# Dressing a β-Strand: A Nanobody Against a Haloarchaeal PepSY Domain

The surface covered by this binder is a β-strand flanked by a helix. The strand offers its backbone for hydrogen bonding and presents a mixed row of side chains, some small and apolar, others charged. The target is a PepSY domain-containing protein from Halobacteria, and the binder is a nanobody, a single antibody domain. The structures were all computed, not measured, and each verdict on binding is a prediction resting on a modelled assessment of the interface.

Target sequence: MVDVPDEETAAEIAERYAEAECTGQFGTVTDVGKQDAEWVVAFETHTFSETYTHRVRITERVGNVIAHERSSRFE

Starting nanobody: EVQLVESGGGLVQPGGSLRLSCTASGMSSDIEKIGWYRQAPGNQRELAATIYDDSKTKYADSVKGRFTISRDKNTVYLQMNSLKPEDTAVYYCHLEFVREGSIYFLYWGQGTQVTVSS

In silico complex, binder last:
């Protein structure tokens, strides 16, 4: 019994996280995968001048974002 | 693998004190900042306190003078004094480091509940 049973739920959690914690406007989900008991969602956010790439790891059981990798703004 | 181990939460009366700790391990480079965010029911997660690699600190206005963050290597402590009901929240350890000069790694703990209630 898990709170994140599928890709759609993982993507929704990533979007909520991005709206709360990331610079820019949520753009598109570029990949959703699962390894062990964690989802990995890749997505982009956009400002007028920059695109940021993100990967978040989300626990399957409770839906916590536990790790977040993002590109540098100046990269 | 990066791991954050949090402890120290609980139930306390108004005016009381608690001390949170968070130990980070498994980083591939030096910690840039480590600290605590909190989330009360119905609110967005907000910064409470953080300490940077140069030992500068940053506090939310609502906790200044009552909370003190300190760091010993990869363990960060949050001393919370004069606690108020509005400090009730889940407190999340937060870690950031940078690798290859441009890729940011941000980690969140599982959270520890702090409840301030008579």
């Amino acid at each position: 019994m898990v709170d994140v049973p599928d890709e759609e739920t993982a993507a929704e959690i990533a979007e909520r996280y991005a709206e709360a914690e990331c610079t820019g406007q949520f753009g598109t989900v570029t990949d959703v995968g699962k390894q062990d008991a964690e989802w990995v969602v890749a997505f982009e956010t956009h400002t007028f001048s920059e695109t940021y790439t993100h990967r978040v790891r989300i626990t399957e059981r409770v839906g916590n974002v536990i790790a977040h990798e993002r590109s540098s703004r100046f990269e | 693998e990066v791991q954050l181990v949090e402890s120290g939460g609980g139930l306390v009366q108004p005016g009381g004190s608690l001390r949170l700790s968070c130990t980070a391990s498994g980083m591939s480079s030096d910690i840039e900042k480590i600290g605590w965010y909190r989330q009360a029911p119905g609110n967005q997660r907000e910064l409470a306190a953080t300490i940077y690699d140069d030992s500068k600190t940053k506090y939310a206005d609502s906790v200044k003078g009552r909370f003190t963050i300190s760091r010993d290597k990869n363990t960060v402590y949050l001393q919370m004094n004069s606690l108020k009901p509005e400090d009730t929240a889940v407190y999340y350890c937060h870690l950031e480091f940078v690798r290859e000069g441009s890729i940011y790694f941000l980690y969140w703990g599982q959270g520890t509940q702090v409840t301030v209630s008579s």

Numbering is sequential along each chain. In the starting model, the nanobody's third loop, CDR3, lay along target residues Ile66 to Ser72. The backbones of binder residues Ser102, Tyr104, Leu106 and Trp108 hydrogen-bonded with those of target Ser72, Arg70, His68 and Ile66. Binder Ile103 and Phe105 packed against target Glu69, and binder Tyr107 against target Ala67. Binder Trp108, at the end of the loop, packed on target Tyr17, Glu21 and Val65 and also hydrogen-bonded to Tyr17. This design was the first baseline.

## 1. Tyr107→Arg

Tyr107 sits near the end of CDR3, where its ring packed on target Ala67. The mutation put a long, positively charged side chain there.

Swapped into the baseline, Tyr107→Arg was predicted to impair binding to the target severely, so the baseline stood. The model gave no dependable placement for Arg107, and its contacts cannot be described. A likely reason is the loss of the aromatic surface that had covered the small, apolar alanine.

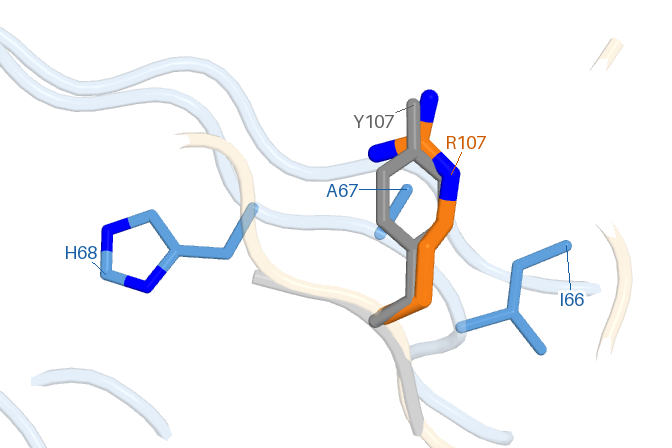
Tyr107→Arg laid onto the earlier design's pose, with the old side chain in gray, the new one in orange and target residues Ile66, Ala67 and His68 in blue. These views use one predicted model apiece and draw its polar contacts as dashes; the text counts only contacts that most of the models share.

## 2. Tyr107→Ser

The same tyrosine, still packed on target Ala67, was next exchanged for serine, which is small, polar and uncharged.

Tyr107→Ser was expected to leave the binder's hold on the target much looser than the baseline's, and it was not kept. Again no reliable pose emerged. Serine lacks both the size and the aromatic ring of tyrosine, which probably left Ala67 poorly covered.

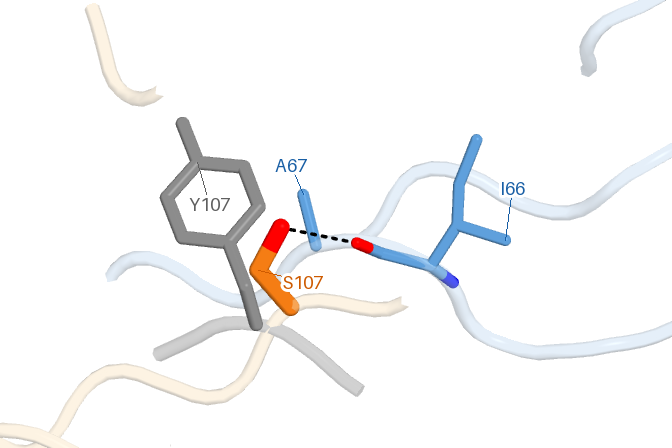
Tyr107→Ser, shown with target residues Ile66 and Ala67.

## 3. Gly101→Asp and Tyr104→Ile

This variant carried two mutations in CDR3. Gly101 had no steady contact with the target. Tyr104 packed on target Arg70 and Ser72, while its backbone hydrogen-bonded with that of Arg70.

Against the baseline, the pair was predicted to make a better binder, and the variant became the new baseline. Yet Asp101 also lacked a steady contact, and Ile104 repeated the contacts of the tyrosine. The contacts therefore do not explain the gain, and neither mutation can be credited separately.

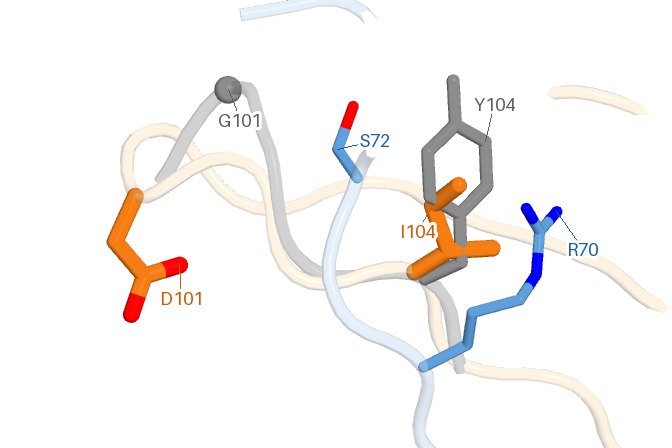
Tyr104→Ile and Gly101→Asp, shown with target residues Arg70 and Ser72.

## 4. Ser102→Ile

Ser102 lies early in CDR3, and in the new baseline it packed on target Glu75. The mutation replaced a small polar side chain with a larger, apolar one.

Here Ser102→Ile was predicted to lower binding, and the baseline was retained. The contact with Glu75 disappeared, although the backbone of Ile102 now hydrogen-bonded with that of target Ser72. One plausible reason is that an apolar side chain gains little beside a charged glutamate.

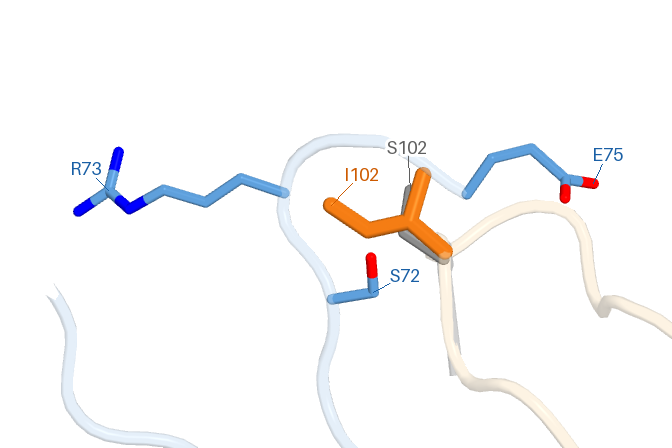
Ser102→Ile, shown with target residues Ser72, Arg73 and Glu75.

## 5. Leu106→Asn

Leu106 packed on target His68, and its backbone hydrogen-bonded with that of the same residue. Asparagine is similar in size but polar.

Swapped into the baseline, Leu106→Asn was predicted to impair binding badly, and it was set aside. No trustworthy pose was obtained, so the fate of the His68 contacts is unknown. The loss of apolar character is the likeliest cause, since the size barely changed.

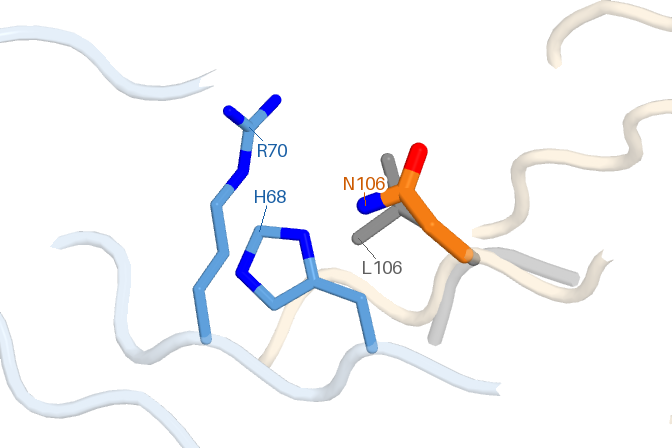
Leu106→Asn, shown with target residues His68 and Arg70.

## 6. Leu106→Phe

At the same position, leucine was now replaced by phenylalanine, which is also apolar but larger and aromatic. The residue to be covered was again target His68.

Leu106→Phe was modelled as giving a tighter hold on the target than the baseline, and it was carried forward. Phe106 kept both the packing on His68 and the backbone hydrogen bond, while binder Trp108 regained packing on target Val65. The broader aromatic face probably suited the histidine ring.

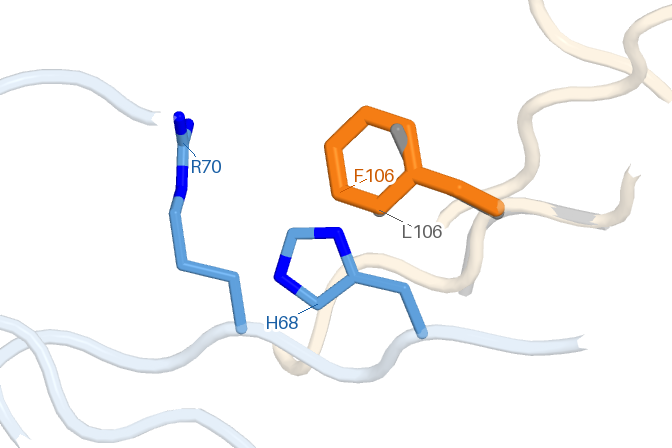
Leu106→Phe, shown with target residues His68 and Arg70.

## 7. Ile103→Glu and Phe106→Ser

Two CDR3 residues changed together. Ile103 made only slight contact with target Glu69, Arg70 and Ser71, whereas Phe106 packed on target His68 and paired with its backbone.

Against the baseline, this double variant was predicted to be a much poorer binder, and it was rejected. Glu103 came close to target Glu69, which carries the same negative charge. Ser106 still packed on His68 and kept the backbone bond, but with far less surface. Repulsion and lost apolar bulk could each have contributed; the test does not separate them.

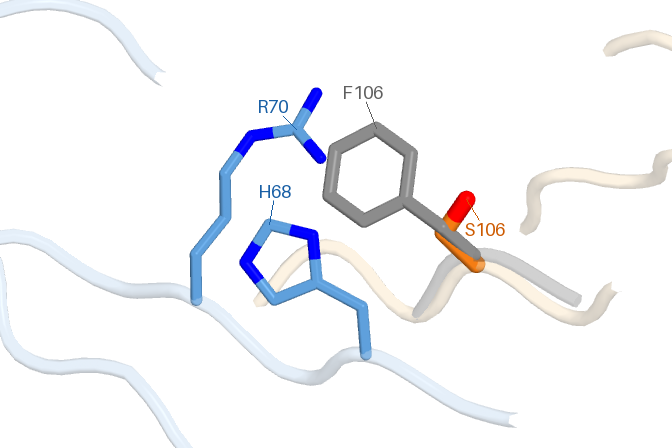
Phe106→Ser, from the variant that also carried Ile103→Glu, shown with target residues His68 and Arg70.

## 8. Ile104→Glu

In the baseline, Ile104 held target Arg70 only through a hydrogen bond between backbones. The mutation introduced a negative charge beside that arginine.

Here Ile104→Glu was predicted to raise binding, and the variant became the baseline. The backbone bond remained, and Glu104 added packing and a salt bridge with Arg70. Binder Phe106 also packed on Arg70. Attraction between opposite charges is the natural explanation.

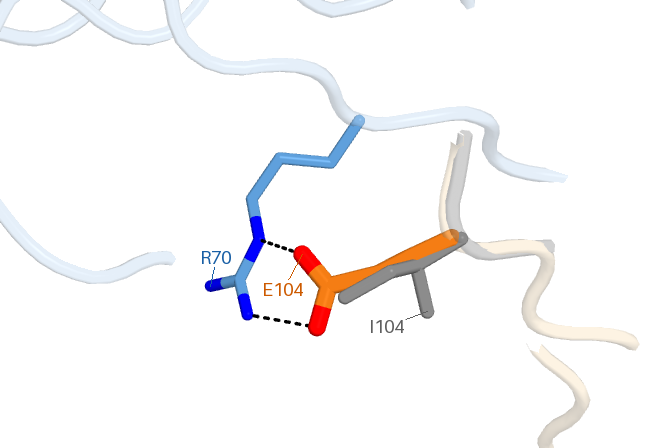
Ile104→Glu, shown with target residue Arg70.

## 9. Ser102→Glu

Ser102 now did no more than brush target Arg70. Glutamate offered a longer side chain and a negative charge.

Swapped into the baseline, Ser102→Glu was not expected to alter binding appreciably, and the baseline was kept. Glu102 made the same marginal contact with Arg70 and formed no salt bridge, so its charge apparently found no useful partner.

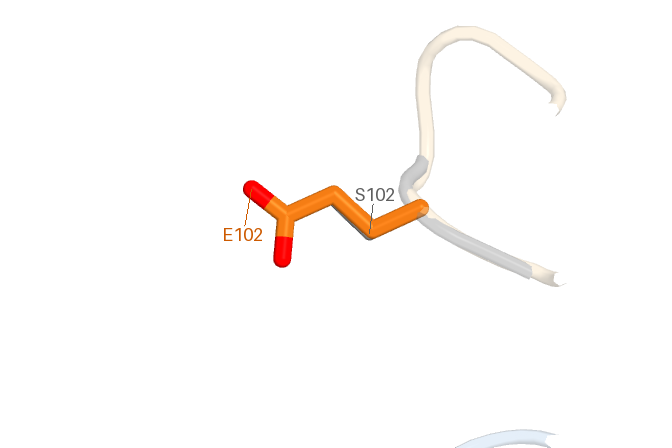
Ser102→Glu, with no target residue close enough to be drawn.

## 10. Phe105→Trp

Phe105, in the middle of CDR3, packed on target Glu69. Tryptophan kept the aromatic character but added bulk.

Phe105→Trp was predicted to leave the hold on the target far looser than the baseline's, and it was discarded. Trp105 still packed on Glu69, so the listed contacts do not account for so large a loss. The extra size may have fitted poorly.

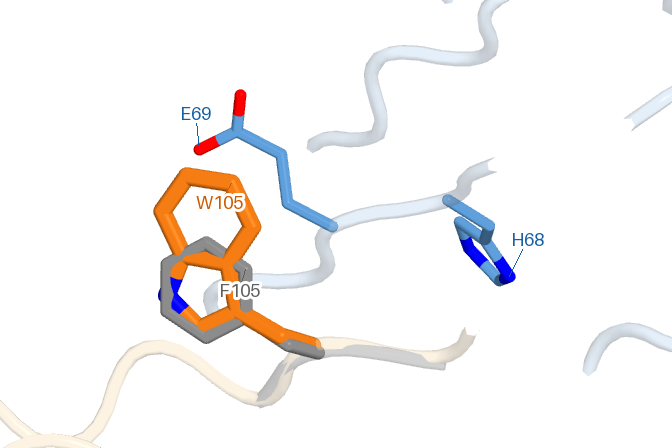
Phe105→Trp, shown with target residues His68 and Glu69.

## 11. Phe105→Val

The same phenylalanine, packed on target Glu69, was then replaced by valine, which is apolar but much smaller.

Against the baseline, Phe105→Val was predicted to make a better binder, and it was adopted. Val105 itself only grazed target His68 and Glu69. Around it, however, binder Arg99 formed a salt bridge with Glu69, and binder Ile103 packed on Glu69 and Ser71. The smaller side chain may have made room for these neighbors.

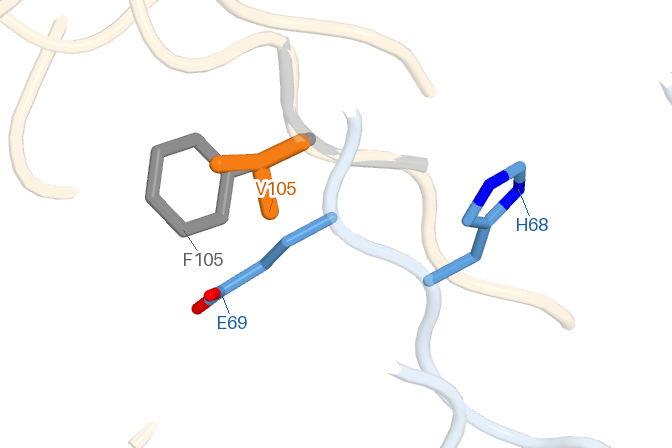
Phe105→Val, shown with target residues His68 and Glu69.

## 12. Phe106→Asn

Phe106 now packed on target His68 and Arg70, with its backbone bonded to that of His68. Asparagine brought polarity in place of the aromatic ring.

Here Phe106→Asn was predicted to lower binding, and the baseline stood. Asn106 kept the backbone pairing, and its side chain hydrogen-bonded to the backbone of His68. Val105 also packed on Glu69. Against this, the packing by residue 106 was lost, as were binder Tyr107's hydrogen bond to target Arg57 and Trp108's packing on Val65. The new polar bond probably did not repay the lost aromatic surface.

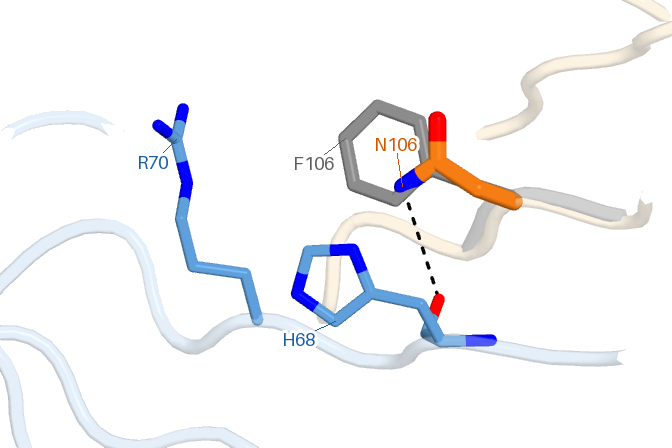
Phe106→Asn, shown with target residues His68 and Arg70.

## 13. Ser55→Gly

Ser55 belongs to CDR2, the second binding loop, and had no steady contact with the target. Glycine removed its side chain.

Swapped into the baseline, Ser55→Gly was predicted not to alter binding noticeably, and it was not carried forward. Gly55 had no steady contact either, which fits a position lying outside the working interface.

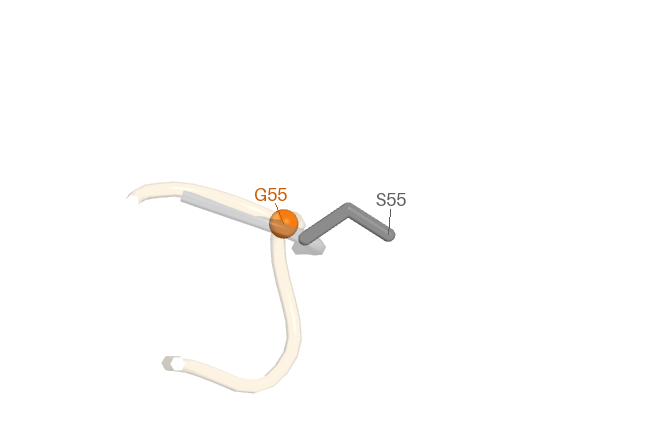
Ser55→Gly, with no target residue close enough to be drawn.

## 14. Asp30→Asn and Ile103→Trp

Asp30, in the first loop, CDR1, made no steady contact. Ile103 packed on target Glu69 and Ser71. The variant changed both.

Together, the mutations were expected to leave the hold on the target about as it was, and the baseline remained. Asn30 stayed uninvolved. Trp103 spread over target Thr53, Arg55, Glu69, Arg70 and Ser71, but binder Glu104 lost its packing on Arg70. That loss may have offset the wider coverage.

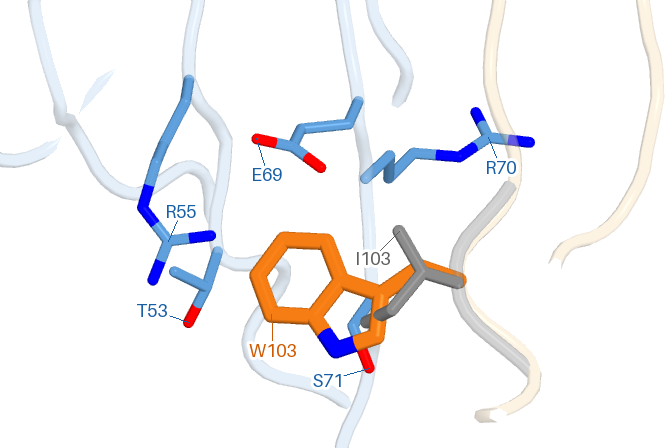
Ile103→Trp, from the variant that also carried Asp30→Asn, shown with target residues Thr53, Arg55, Glu69, Arg70 and Ser71.

## 15. Arg99→Tyr and Glu104→Trp

Both residues carried charges that were paired with the target: Arg99 with Glu69, and Glu104 with Arg70. Glu104 also packed on Arg70 and shared a backbone hydrogen bond with it. Both were replaced by uncharged aromatic residues.

Against the baseline, the double variant was predicted to be a poorer binder, and it was dropped. Tyr99 had no steady contact, while Trp104 kept the packing and the backbone bond. Contacts by binder Ile103, Tyr107 and Trp108 also weakened. Losing two salt bridges is the probable cause, though their shares cannot be divided.

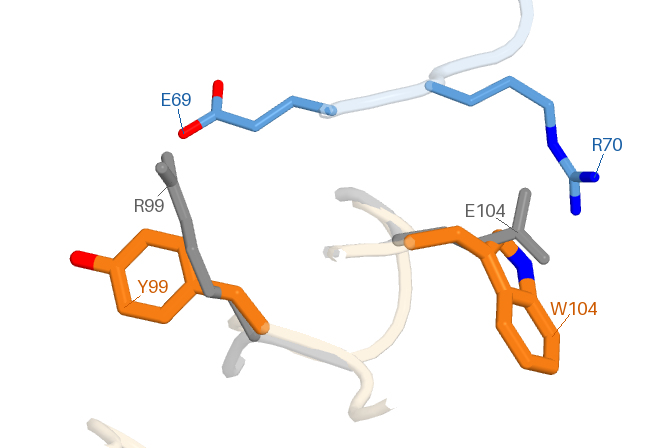
Glu104→Trp and Arg99→Tyr, shown with target residues Glu69 and Arg70.

## 16. Ile103→Asn and Val105→Ser

Ile103 packed on target Glu69 and Ser71, and Val105 lightly touched His68 and Glu69. Both apolar side chains were exchanged for polar ones.

Here the pair was predicted to lower binding, and the baseline was kept. Asn103 actually gained contacts: hydrogen bonds to Glu69 and to the backbone of Ser72, and packing on Glu69, Arg70 and Ser71. Ser105 touched the target as lightly as valine had. However, binder Asp101 came near the like-charged Glu69, and Tyr107 lost its bond to Arg57. The added repulsion may have mattered, but the two mutations cannot be judged apart.

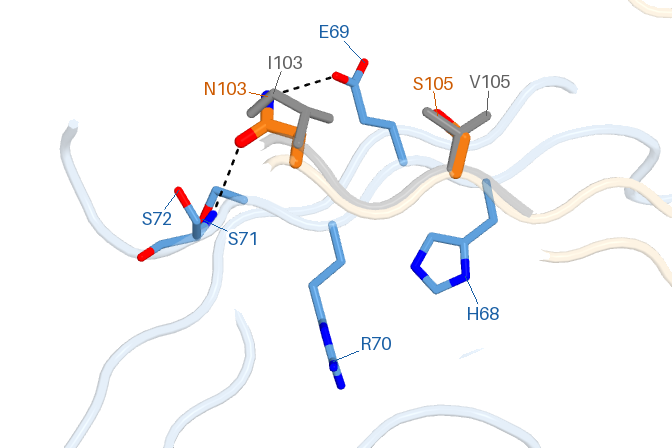
Ile103→Asn and Val105→Ser, shown with target residues His68, Glu69, Arg70, Ser71 and Ser72.

## 17. Phe106→Asp and Tyr107→Gln

Phe106 packed on target His68 and Arg70. Tyr107 packed on Ala67 and hydrogen-bonded to Arg57. Both aromatic rings were removed together.

Swapped into the baseline, the pair was predicted to impair binding severely, and the baseline was unchanged. Asp106 kept the backbone bond with His68 and formed a salt bridge with Arg70, but Gln107 only skimmed Arg57, Ile66 and Ala67. Salt bridges from binder Glu1 to Arg57 and from binder Arg45 to Glu21 were also lost. One new charge pair evidently could not offset the losses in the model.

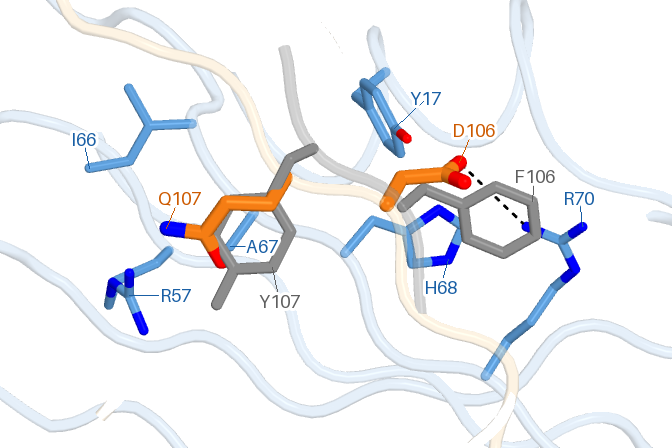
Phe106→Asp and Tyr107→Gln, shown with target residues Tyr17, Arg57, Ile66, Ala67, His68 and Arg70.

## The design that remained

The best design was the variant that introduced Phe105→Val. It also carried Gly101→Asp, Leu106→Phe and, at position 104, glutamate in place of the original tyrosine. Its predicted advantage over the starting nanobody was large.

Final nanobody: EVQLVESGGGLVQPGGSLRLSCTASGMSSDIEKIGWYRQAPGNQRELAATIYDDSKTKYADSVKGRFTISRDKNTVYLQMNSLKPEDTAVYYCHLEFVREDSIEVFYWGQGTQVTVSS

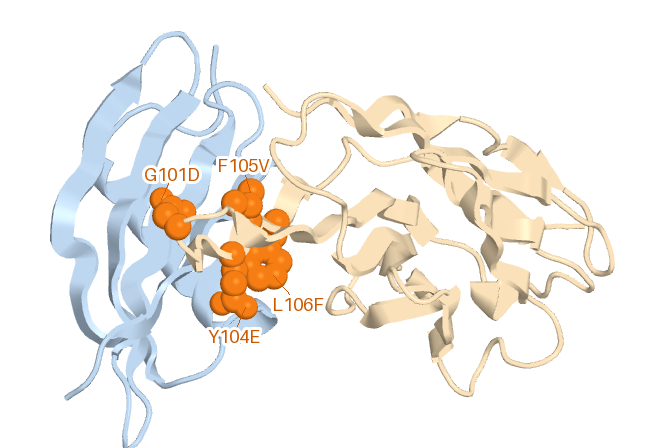
The whole final complex, with the target in pale blue, the binder in pale orange and the side chains that differ from the start as orange spheres.

## What this target wants from a binder

The predictions favor a CDR3 that pairs with the target strand through its backbone and matches each side chain to its neighbor. Position 106 wants a large apolar residue, preferably phenylalanine, over His68 and Arg70; polar replacements fared worse, alone or in combination. Position 107 wants tyrosine over Ala67, within reach of Arg57; arginine and serine each failed there, and glutamine did so alongside another mutation.

Position 104 favors glutamate opposite Arg70. Arg99 appears useful opposite Glu69, although it was only tested together with a change at 104. Position 105 favors compact valine over phenylalanine or bulkier tryptophan. Position 103 tolerated isoleucine or tryptophan, while a negative charge near Glu69 looks risky. Trp108 was never varied, but its many modelled contacts argue for keeping it.

Above all, the predictions advise against trading the aromatic cover at 106 and 107 for polar groups, even when these form new bonds of their own.